# A helical minibinder against a Frankia steroid isomerase

The starting design is a 94-residue minibinder that lays its first and third helices against a putative steroid Delta-isomerase from Frankia.

Target sequence: MERMSAARAAVDRYLHLINERRYDEIASIFAPDGLFLAPIGEEFRGREAIHGFYSAGLRVIAPAKVWASSAVAEGNVCVIEISAQLPGEEAGRTHTVVDHFTVDDAGLVTRMAVYLRPEEIANTRAVLGGA

Starting binder sequence: SLKEKREDIIWDGFFKLIKFHNKLNIVKKKKEDGEGDEEVKEEIKEILKEVEEKLNKFKKKIDEYEEETGVEDEYIEEAKEIADEQMEELKALQ

Co-folded model of the target and the binder:
Amino acid sequence: MERMSAARAAVDRYLHLINERRYDEIASIFAPDGLFLAPIGEEFRGREAIHGFYSAGLRVIAPAKVWASSAVAEGNVCVIEISAQLPGEEAGRTHTVVDHFTVDDAGLVTRMAVYLRPEEIANTRAVLGGA
Amino acid sequence: SLKEKREDIIWDGFFKLIKFHNKLNIVKKKKEDGEGDEEVKEEIKEILKEVEEKLNKFKKKIDEYEEETGVEDEYIEEAKEIADEQMEELKALQ
């Protein structure tokens, strides 16, 4: 195994910050004009917008734990499968997403895209529909 | 069920508080770029009115849940704290 890539290091930092509840620091792993493509169908461009997603959004549904189920890094890209336990669903249920990270030469995330399985999307839509 | 009501508040908070954060950032940008423009001032008033109404509605949903259950849930209290922070920011932008 060769050196850990800058992309993989950014991913490791990201997961660490979430597990430490350090939501205010997450945007700093992004380039100043970094792009976050959220699973809710919105784009967050720049550190201020990305900070809002984590500090106003993820902070509310703060996962008890997140971890990488698998990771593949090549060049300036790291793709990971992240598993999480969310509040209210503690008894053995986990949520899984796939994140695609791209970094620049300084190791700052220029683009992060999050993909969800269809059943996670349906659960989200039920909440938005005011069930 | 109480579990279903709790999940509804948490998910509602997750999505709505992000949207409110984004709308407050739009207002900040409009104030910086359009200072003195009457059309921009009216747009800002409409956005802030909408966000304020929705924040109050969300906080009321939490208050009713806590009154009915007598329960003070850590995650729901976090959502309430964020909503209070957004209300303070909104007031400063008015």
């Amino acid at each position: 195994m060769e050196r850990m890539s800058a992309a993989r290091a950014a991913v490791d930092r990201y997961l660490h910050l979430i597990n430490e509840r350090r939501y205010d620091e997450i945007a700093s792993i992004f380039a100043p004009d970094g792009l976050f493509l959220a699973p809710i169908g919105e784009e967050f461009r720049g550190r201020e917008a990305i900070h809002g997603f984590y500090s106003a959004g993820l902070r509310v549904i703060a996962p008890a734990k997140v971890w990488a189920s698998s990771a593949v890094a090549e060049g300036n890209v790291c793709v990971i499968e992240i598993s999480a336990q969310l509040p209210g669903e503690e008894a053995g249920r986990t949520h899984t997403v796939v994140d695609h990270f791209t970094v620049d030469d300084a190791g700052l995330v220029t683009r992060m895209a999050v993909y969800l399985r269809p059943e996670e999307i349906a659960n989200t839509r039920a909440v938005l529909g005011g069930a | 069920s109480l579990k279903e009501k709790r999940e509804d508040i948490i998910w509602d908070g997750f999505f709505k508080l992000i949207k409110f954060h984004n709308k407050l950032n739009i207002v900040k940008k409009k104030k910086e770029d359009g200072e003195g423009d009457e059309e921009v001032k009216e747009e800002i008033k409409e956005i802030l009115k909408e966000v304020e109404e929705k924040l109050n509605k969300f906080k009321k949903k939490i208050d009713e849940y806590e009154e009915e259950t007598g329960v003070e849930d850590e995650y729901i209290e976090e959502a309430k704290e964020i909503a209070d922070e957004q209300m303070e920011e909104l007031k400063a932008l008015q």

Binder helix 1 presents Ile10, Trp11, Phe14, Phe15 and Ile18 to a largely nonpolar target surface that includes Phe44, Phe53, Gly57, Ile61 and Leu128. On helix 3, Glu78, Glu81 and Glu85 form salt bridges with the target's Arg59. Each mutant is compared with the template, the best design up to that point. All structures and effects described here are computational predictions, untested by experiment.

## The nonpolar centre

I82M is predicted to weaken binding. The binder's Ile82 rests against target Ala56 and Arg59, whereas the mutant cannot be placed with confidence. A compact, branched side chain may suit this spot better than flexible methionine.

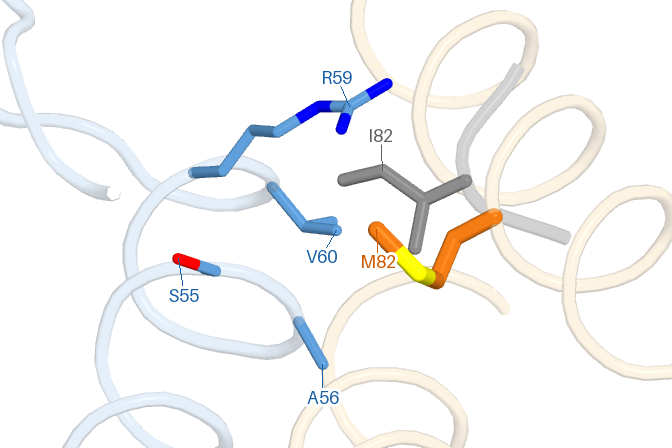
I82M near target Ala56 and Arg59, with the old side chain gray, the new one orange and target residues blue. Only one of the repeated predictions is pictured each time, with dashes for its possible hydrogen bonds; the text counts only contacts that most of the models share.

Together, F14V, F15Y and I18M leave predicted binding about the same, and the template stands. Val14 trades target Phe53, Gly57 and Leu58 for Val60 while keeping Ile61. Tyr15 retains only target Ile40, and Met18 holds Phe44 and Phe53 but loses Gly57. The helix evidently tolerates some repacking.

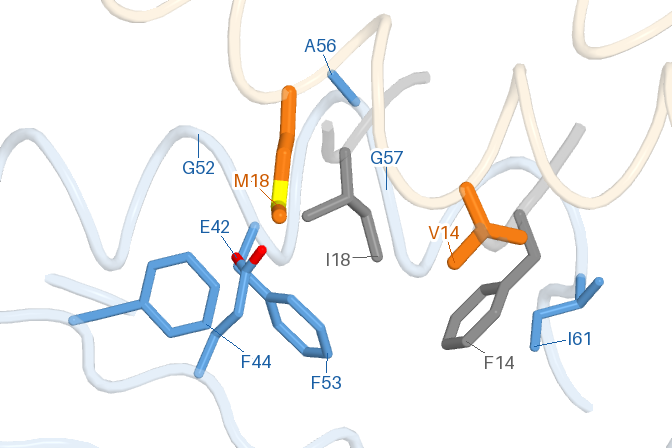
I18M and F14V among target Phe44, Phe53, Gly57 and Ile61.

F14M alone is predicted to strengthen binding and becomes the template. Met14 gives up target Phe53 and Leu58, keeps Gly57 and Ile61, and adds Val60. Binder Ala79 loses target Val60, but Glu7, Ile10 and Trp11 gain target Arg125, Leu128 and Ile121, respectively. A pliable chain in place of the ring may let helix 1 settle more closely.

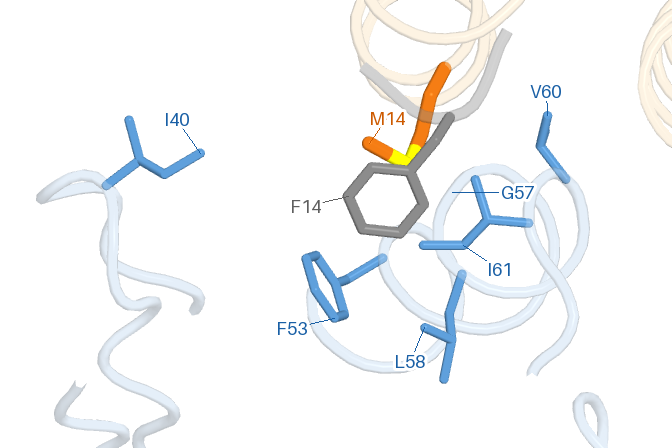
F14M beside target Phe53, Gly57, Val60 and Ile61.

## Polar positions at the margins

With N22E, binding is predicted to strengthen greatly, and the mutation is kept. Binder Asn22 only grazes target Ala49, Glu22 only grazes Phe44, and binder Ile18 loses target Ala56. These contacts do not explain the gain, although glutamate generally favors a helix more than asparagine does.

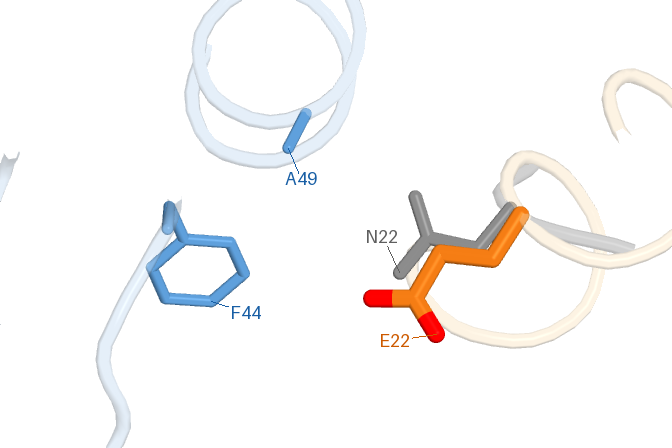
N22E near target Phe44 and Ala49.

E7D is predicted to weaken binding sharply. Binder Glu7 pairs with target Arg125, but Asp7 finds no lasting partner. Binder Lys3 also loses target Gly129, and His21 its hydrogen bond to the target's Glu48 backbone. Aspartate has the same charge but is one carbon shorter, so reach probably matters.

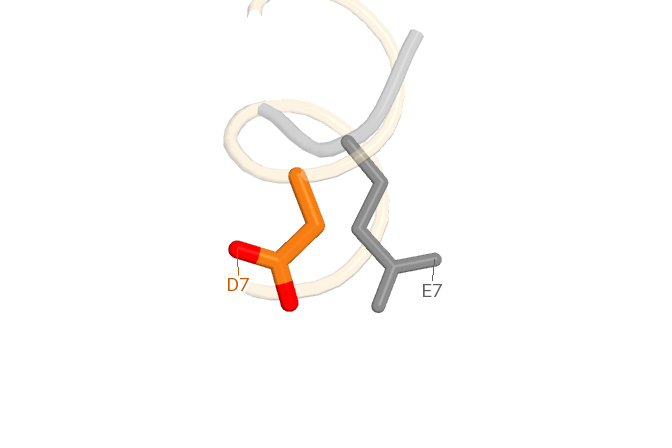
E7D, with the old binder overlaid on the new pose and no target residue near enough to draw.

E74T makes no appreciable difference to predicted binding and is not adopted. Binder Glu74 merely brushes target Pro87 and Thr74 makes no steady contact, so little appears to be at stake.

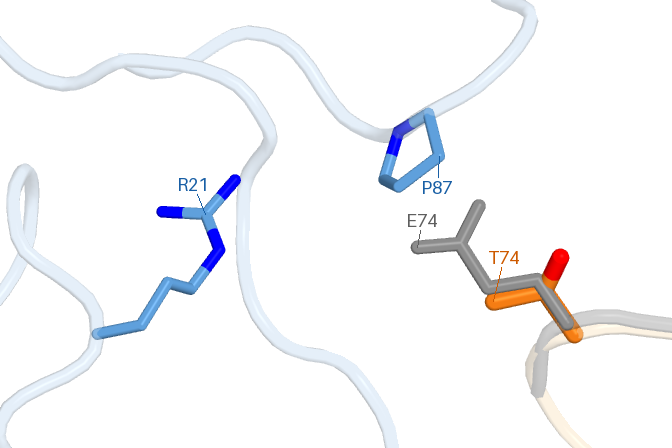
E74T near target Arg21 and Pro87.

## Around the target's Val60, Ile61 and Leu128

M14H is predicted to weaken binding. His14 exchanges target Val60 for Phe53 and hydrogen-bonds to the Gly57 backbone. Binder Trp11 moves from target Ile121 to Ile61, while Lys3 and Glu78 lose target Gly129 and Val60, respectively. The new bond may not repay the cost of placing a rigid, polar ring on a nonpolar surface.

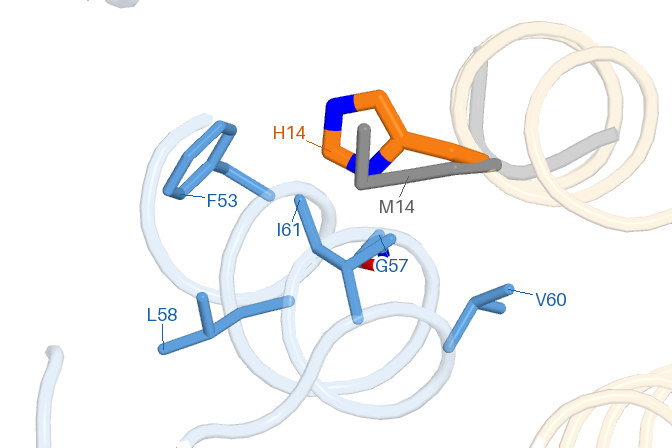
M14H beside target Phe53, Gly57, Val60 and Ile61.

The pair K3R and Y75M is predicted to strengthen binding, and both join the template. Arg3 lies against target Gly129, as lysine did. Met75 keeps tyrosine's contacts with target Ile61, Pro87 and Leu128, without its hydrogen bond to the Pro87 backbone. That bond seems dispensable, but neither mutation can be credited separately.

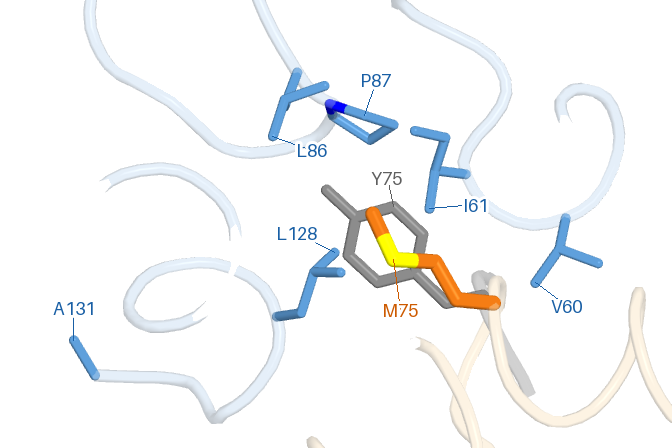
Y75M among target Ile61, Pro87 and Leu128.

Combining R6N, I18V and M75F is predicted to weaken binding severely. In the template, Arg6 hydrogen-bonds to the target's Leu128 backbone, Ile18 covers target Phe44, Phe53 and Gly57, and Met75 sits against target Ile61, Pro87 and Leu128. The mutant has no reliable pose. Shortening two side chains or stiffening the third could each contribute.

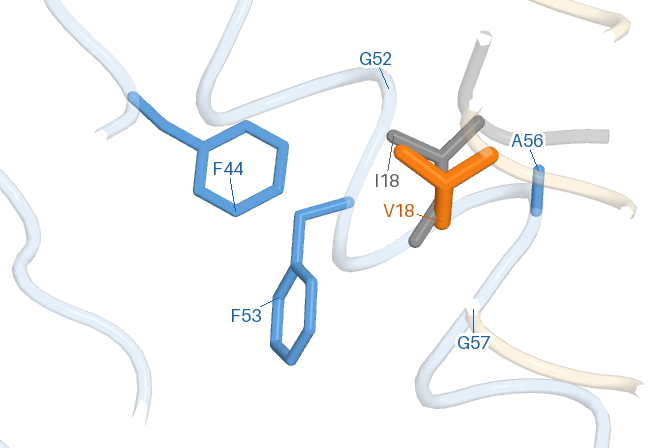
I18V near target Phe44, Phe53 and Gly57.

A79Y, too, is predicted to weaken binding greatly. Binder Ala79 meets target Val60 with just a methyl group, and with tyrosine the placement of the binder becomes uncertain. There is probably too little room for the ring.

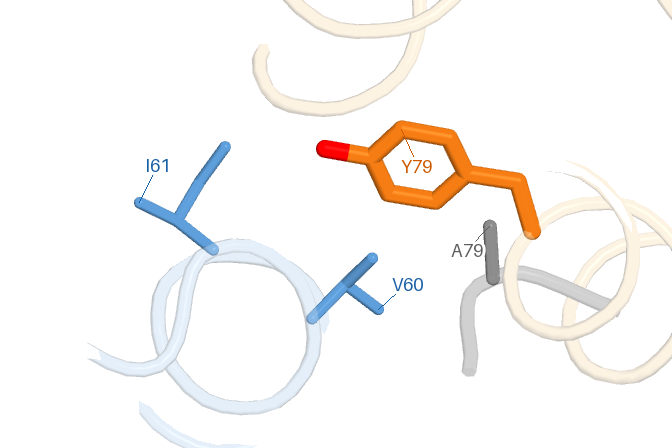
A79Y beside target Val60 and Ile61.

## Along helix 1 and its neighbors on helix 3

R6Q, H21F and A79K together are predicted to weaken binding markedly, and no dependable pose emerges. They replace the binder's hydrogen-bond donors to the target's Leu128 and Glu48 backbones and put a long, charged chain where alanine met target Val60. Any of these could be responsible.

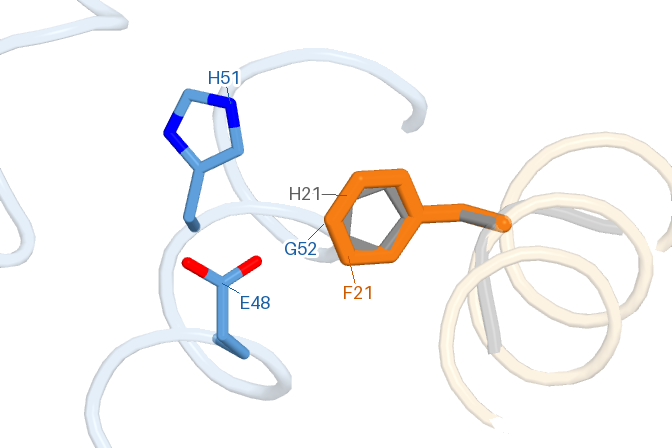
H21F near target Glu48, His51 and Gly52, with the mutant overlaid on the earlier design's pose.

I10L, F15K and N25A are jointly predicted to strengthen binding and are carried forward. Leu10 keeps isoleucine's contact with target Leu128. Phe15 by now only skims target Ile40, and Lys15 has no steady partner. Ala25 packs against target Glu48, which asparagine scarcely reached, while binder Met14 loses target Val60. Shedding an underused aromatic group and adding helix-favoring residues may both help, but their shares are unknown.

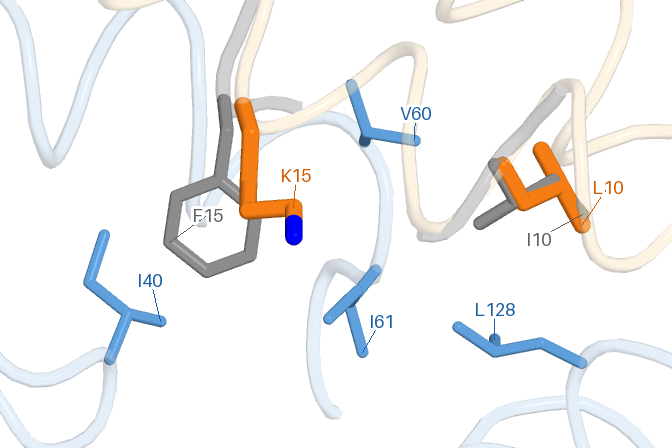
I10L and F15K near target Ile40, Ile61 and Leu128.

The mutant carrying H21Y, E72P and A79L is predicted to bind more weakly. Binder His21 hydrogen-bonds to both the backbone and side chain of target Glu48, whereas Tyr21 makes neither bond and lies along target Gly52, Ser55 and Ala56. Leu79 still meets target Val60, and the binder's loop position 72 has no steady contact before or after. A new salt bridge from binder Asp8 to target Arg125 evidently does not compensate.

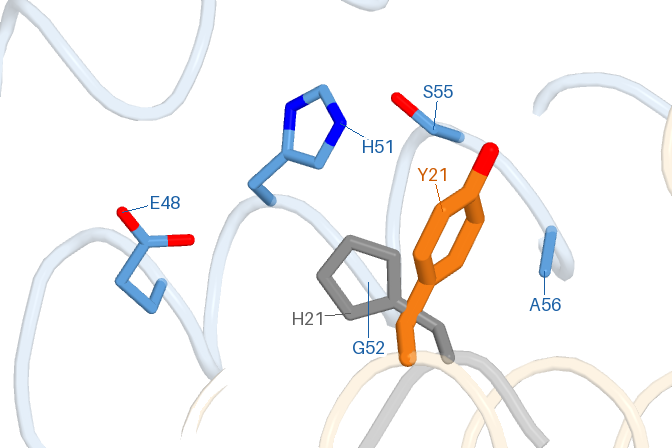
H21Y among target Glu48, Gly52, Ser55 and Ala56.

With R6L, W11F and I18M, binding is predicted to weaken substantially. Leu6 cannot make arginine's hydrogen bonds to the backbone of target Val127 and Leu128. The smaller Phe11 keeps target Arg125 but loses Ile121 and Leu128, while Met18 adds target Ile40. The binder shifts, its Lys19 gaining a salt bridge to target Glu42 as its Glu7 loses the one to Arg125. Since I18M appeared in a neutral mutant earlier, the other two mutations are likelier causes.

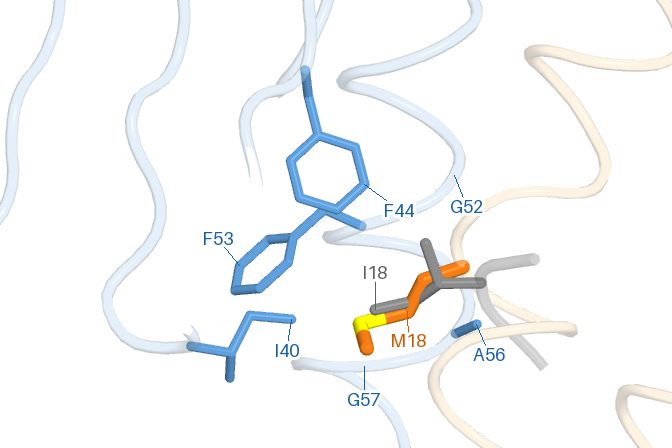
I18M among target Ile40, Phe44, Phe53 and Gly57.

H21Y and A79L, this time without the loop mutation, are again predicted to weaken binding. Tyr21 once more forfeits both bonds to target Glu48, and Leu79 stays on target Val60. The proline is therefore not needed for the loss, which could reflect the missing bonds, extra bulk at binder position 79, or both.

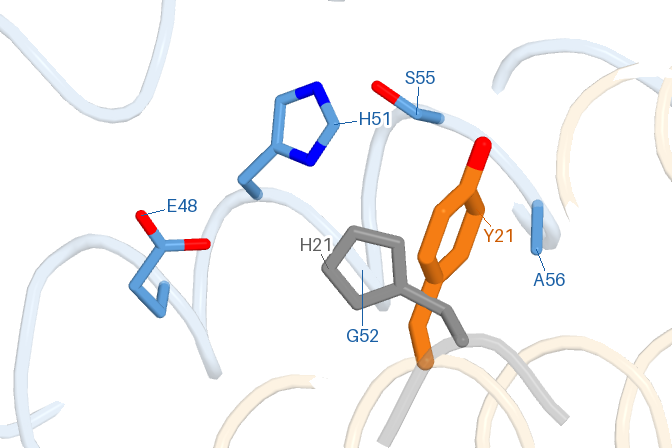
H21Y beside target Glu48, His51, Gly52 and Ser55.

R3Q, I18L and M75N are predicted to weaken binding considerably. Gln3 lacks the hydrogen bond that Arg3 now makes to the target's Gly130 backbone, and Leu18 loses target Phe44. Asn75 bonds to the target's Val60 backbone but abandons Ile61, Pro87 and Leu128. Lost nonpolar packing is a plausible cause, though no mutation is isolated.

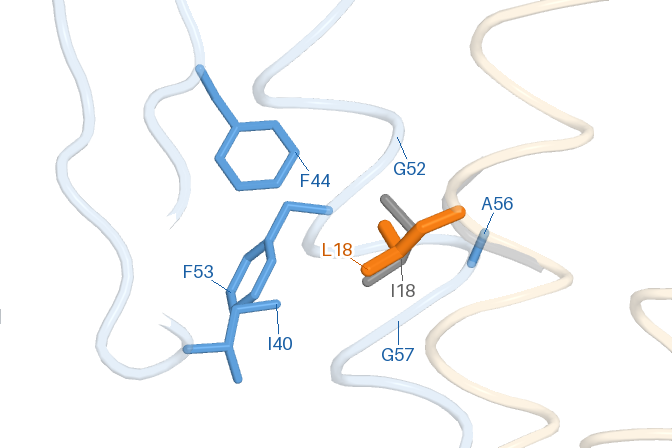
I18L near target Phe44, Phe53 and Gly57.

Q86D is predicted to weaken binding steeply. Binder Gln86 only just reaches target Ala56, and Asp86 has no steady contact. Binder His21 gains a hydrogen bond to target Ser55, while Arg6, Trp11 and Leu17 lose target Gly129, Ile121 and Ala56, respectively. The local contact hardly explains so large an effect; aspartate may unsettle helix 3.

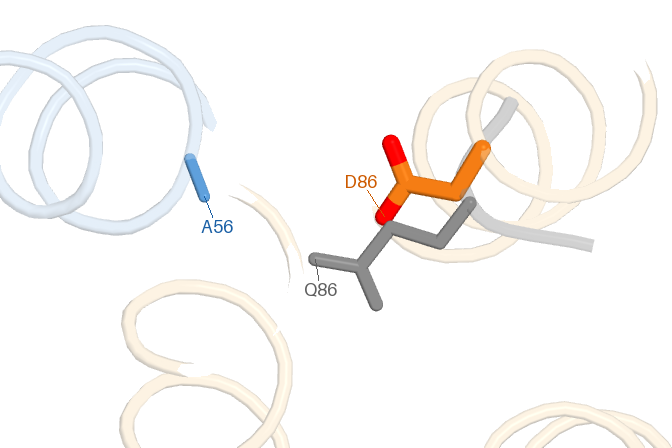
Q86D near target Ala56.

## What the target wants

The best design carries K3R, I10L, F14M, F15K, N22E, N25A and Y75M. It has a confidently modelled interface and is predicted to bind much more strongly than the starting design.

Final binder sequence: SLREKREDILWDGMKKLIKFHEKLAIVKKKKEDGEGDEEVKEEIKEILKEVEEKLNKFKKKIDEYEEETGVEDEMIEEAKEIADEQMEELKALQ

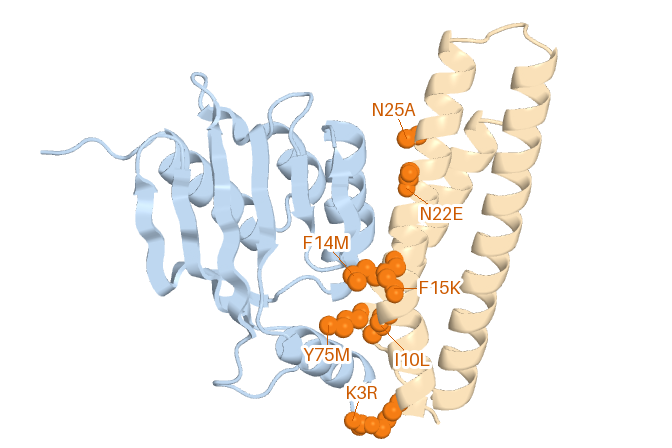
The final complex, with the target pale blue, the binder pale orange and side chains that differ from the start as orange spheres.

The predictions favor a nonpolar centre that fits without crowding. On the binder, this means flexible Met14 over target Gly57 and Ile61, small Ala79 against Val60, and branched Ile82 against Ala56 and Arg59. Binder Leu10, Trp11, Ile18 and Met75 complete the packing, although they are changed only in combinations.

Around this centre, the favored polar residues reach specific partners. Binder Glu7 pairs with target Arg125, and binder Glu78, Glu81 and Glu85 surround target Arg59. The binder's Arg3 and Arg6 donate hydrogen bonds to the target backbone near its C-terminus, and its His21 bonds to target Glu48. Glutamate is also favored at binder position 22, despite little direct contact.

The predictions argue against aspartate at binder positions 7 and 86, histidine at 14, methionine at 82 and a bulky ring at 79. They also disfavor every combination tried that replaces the binder's Arg6 or His21.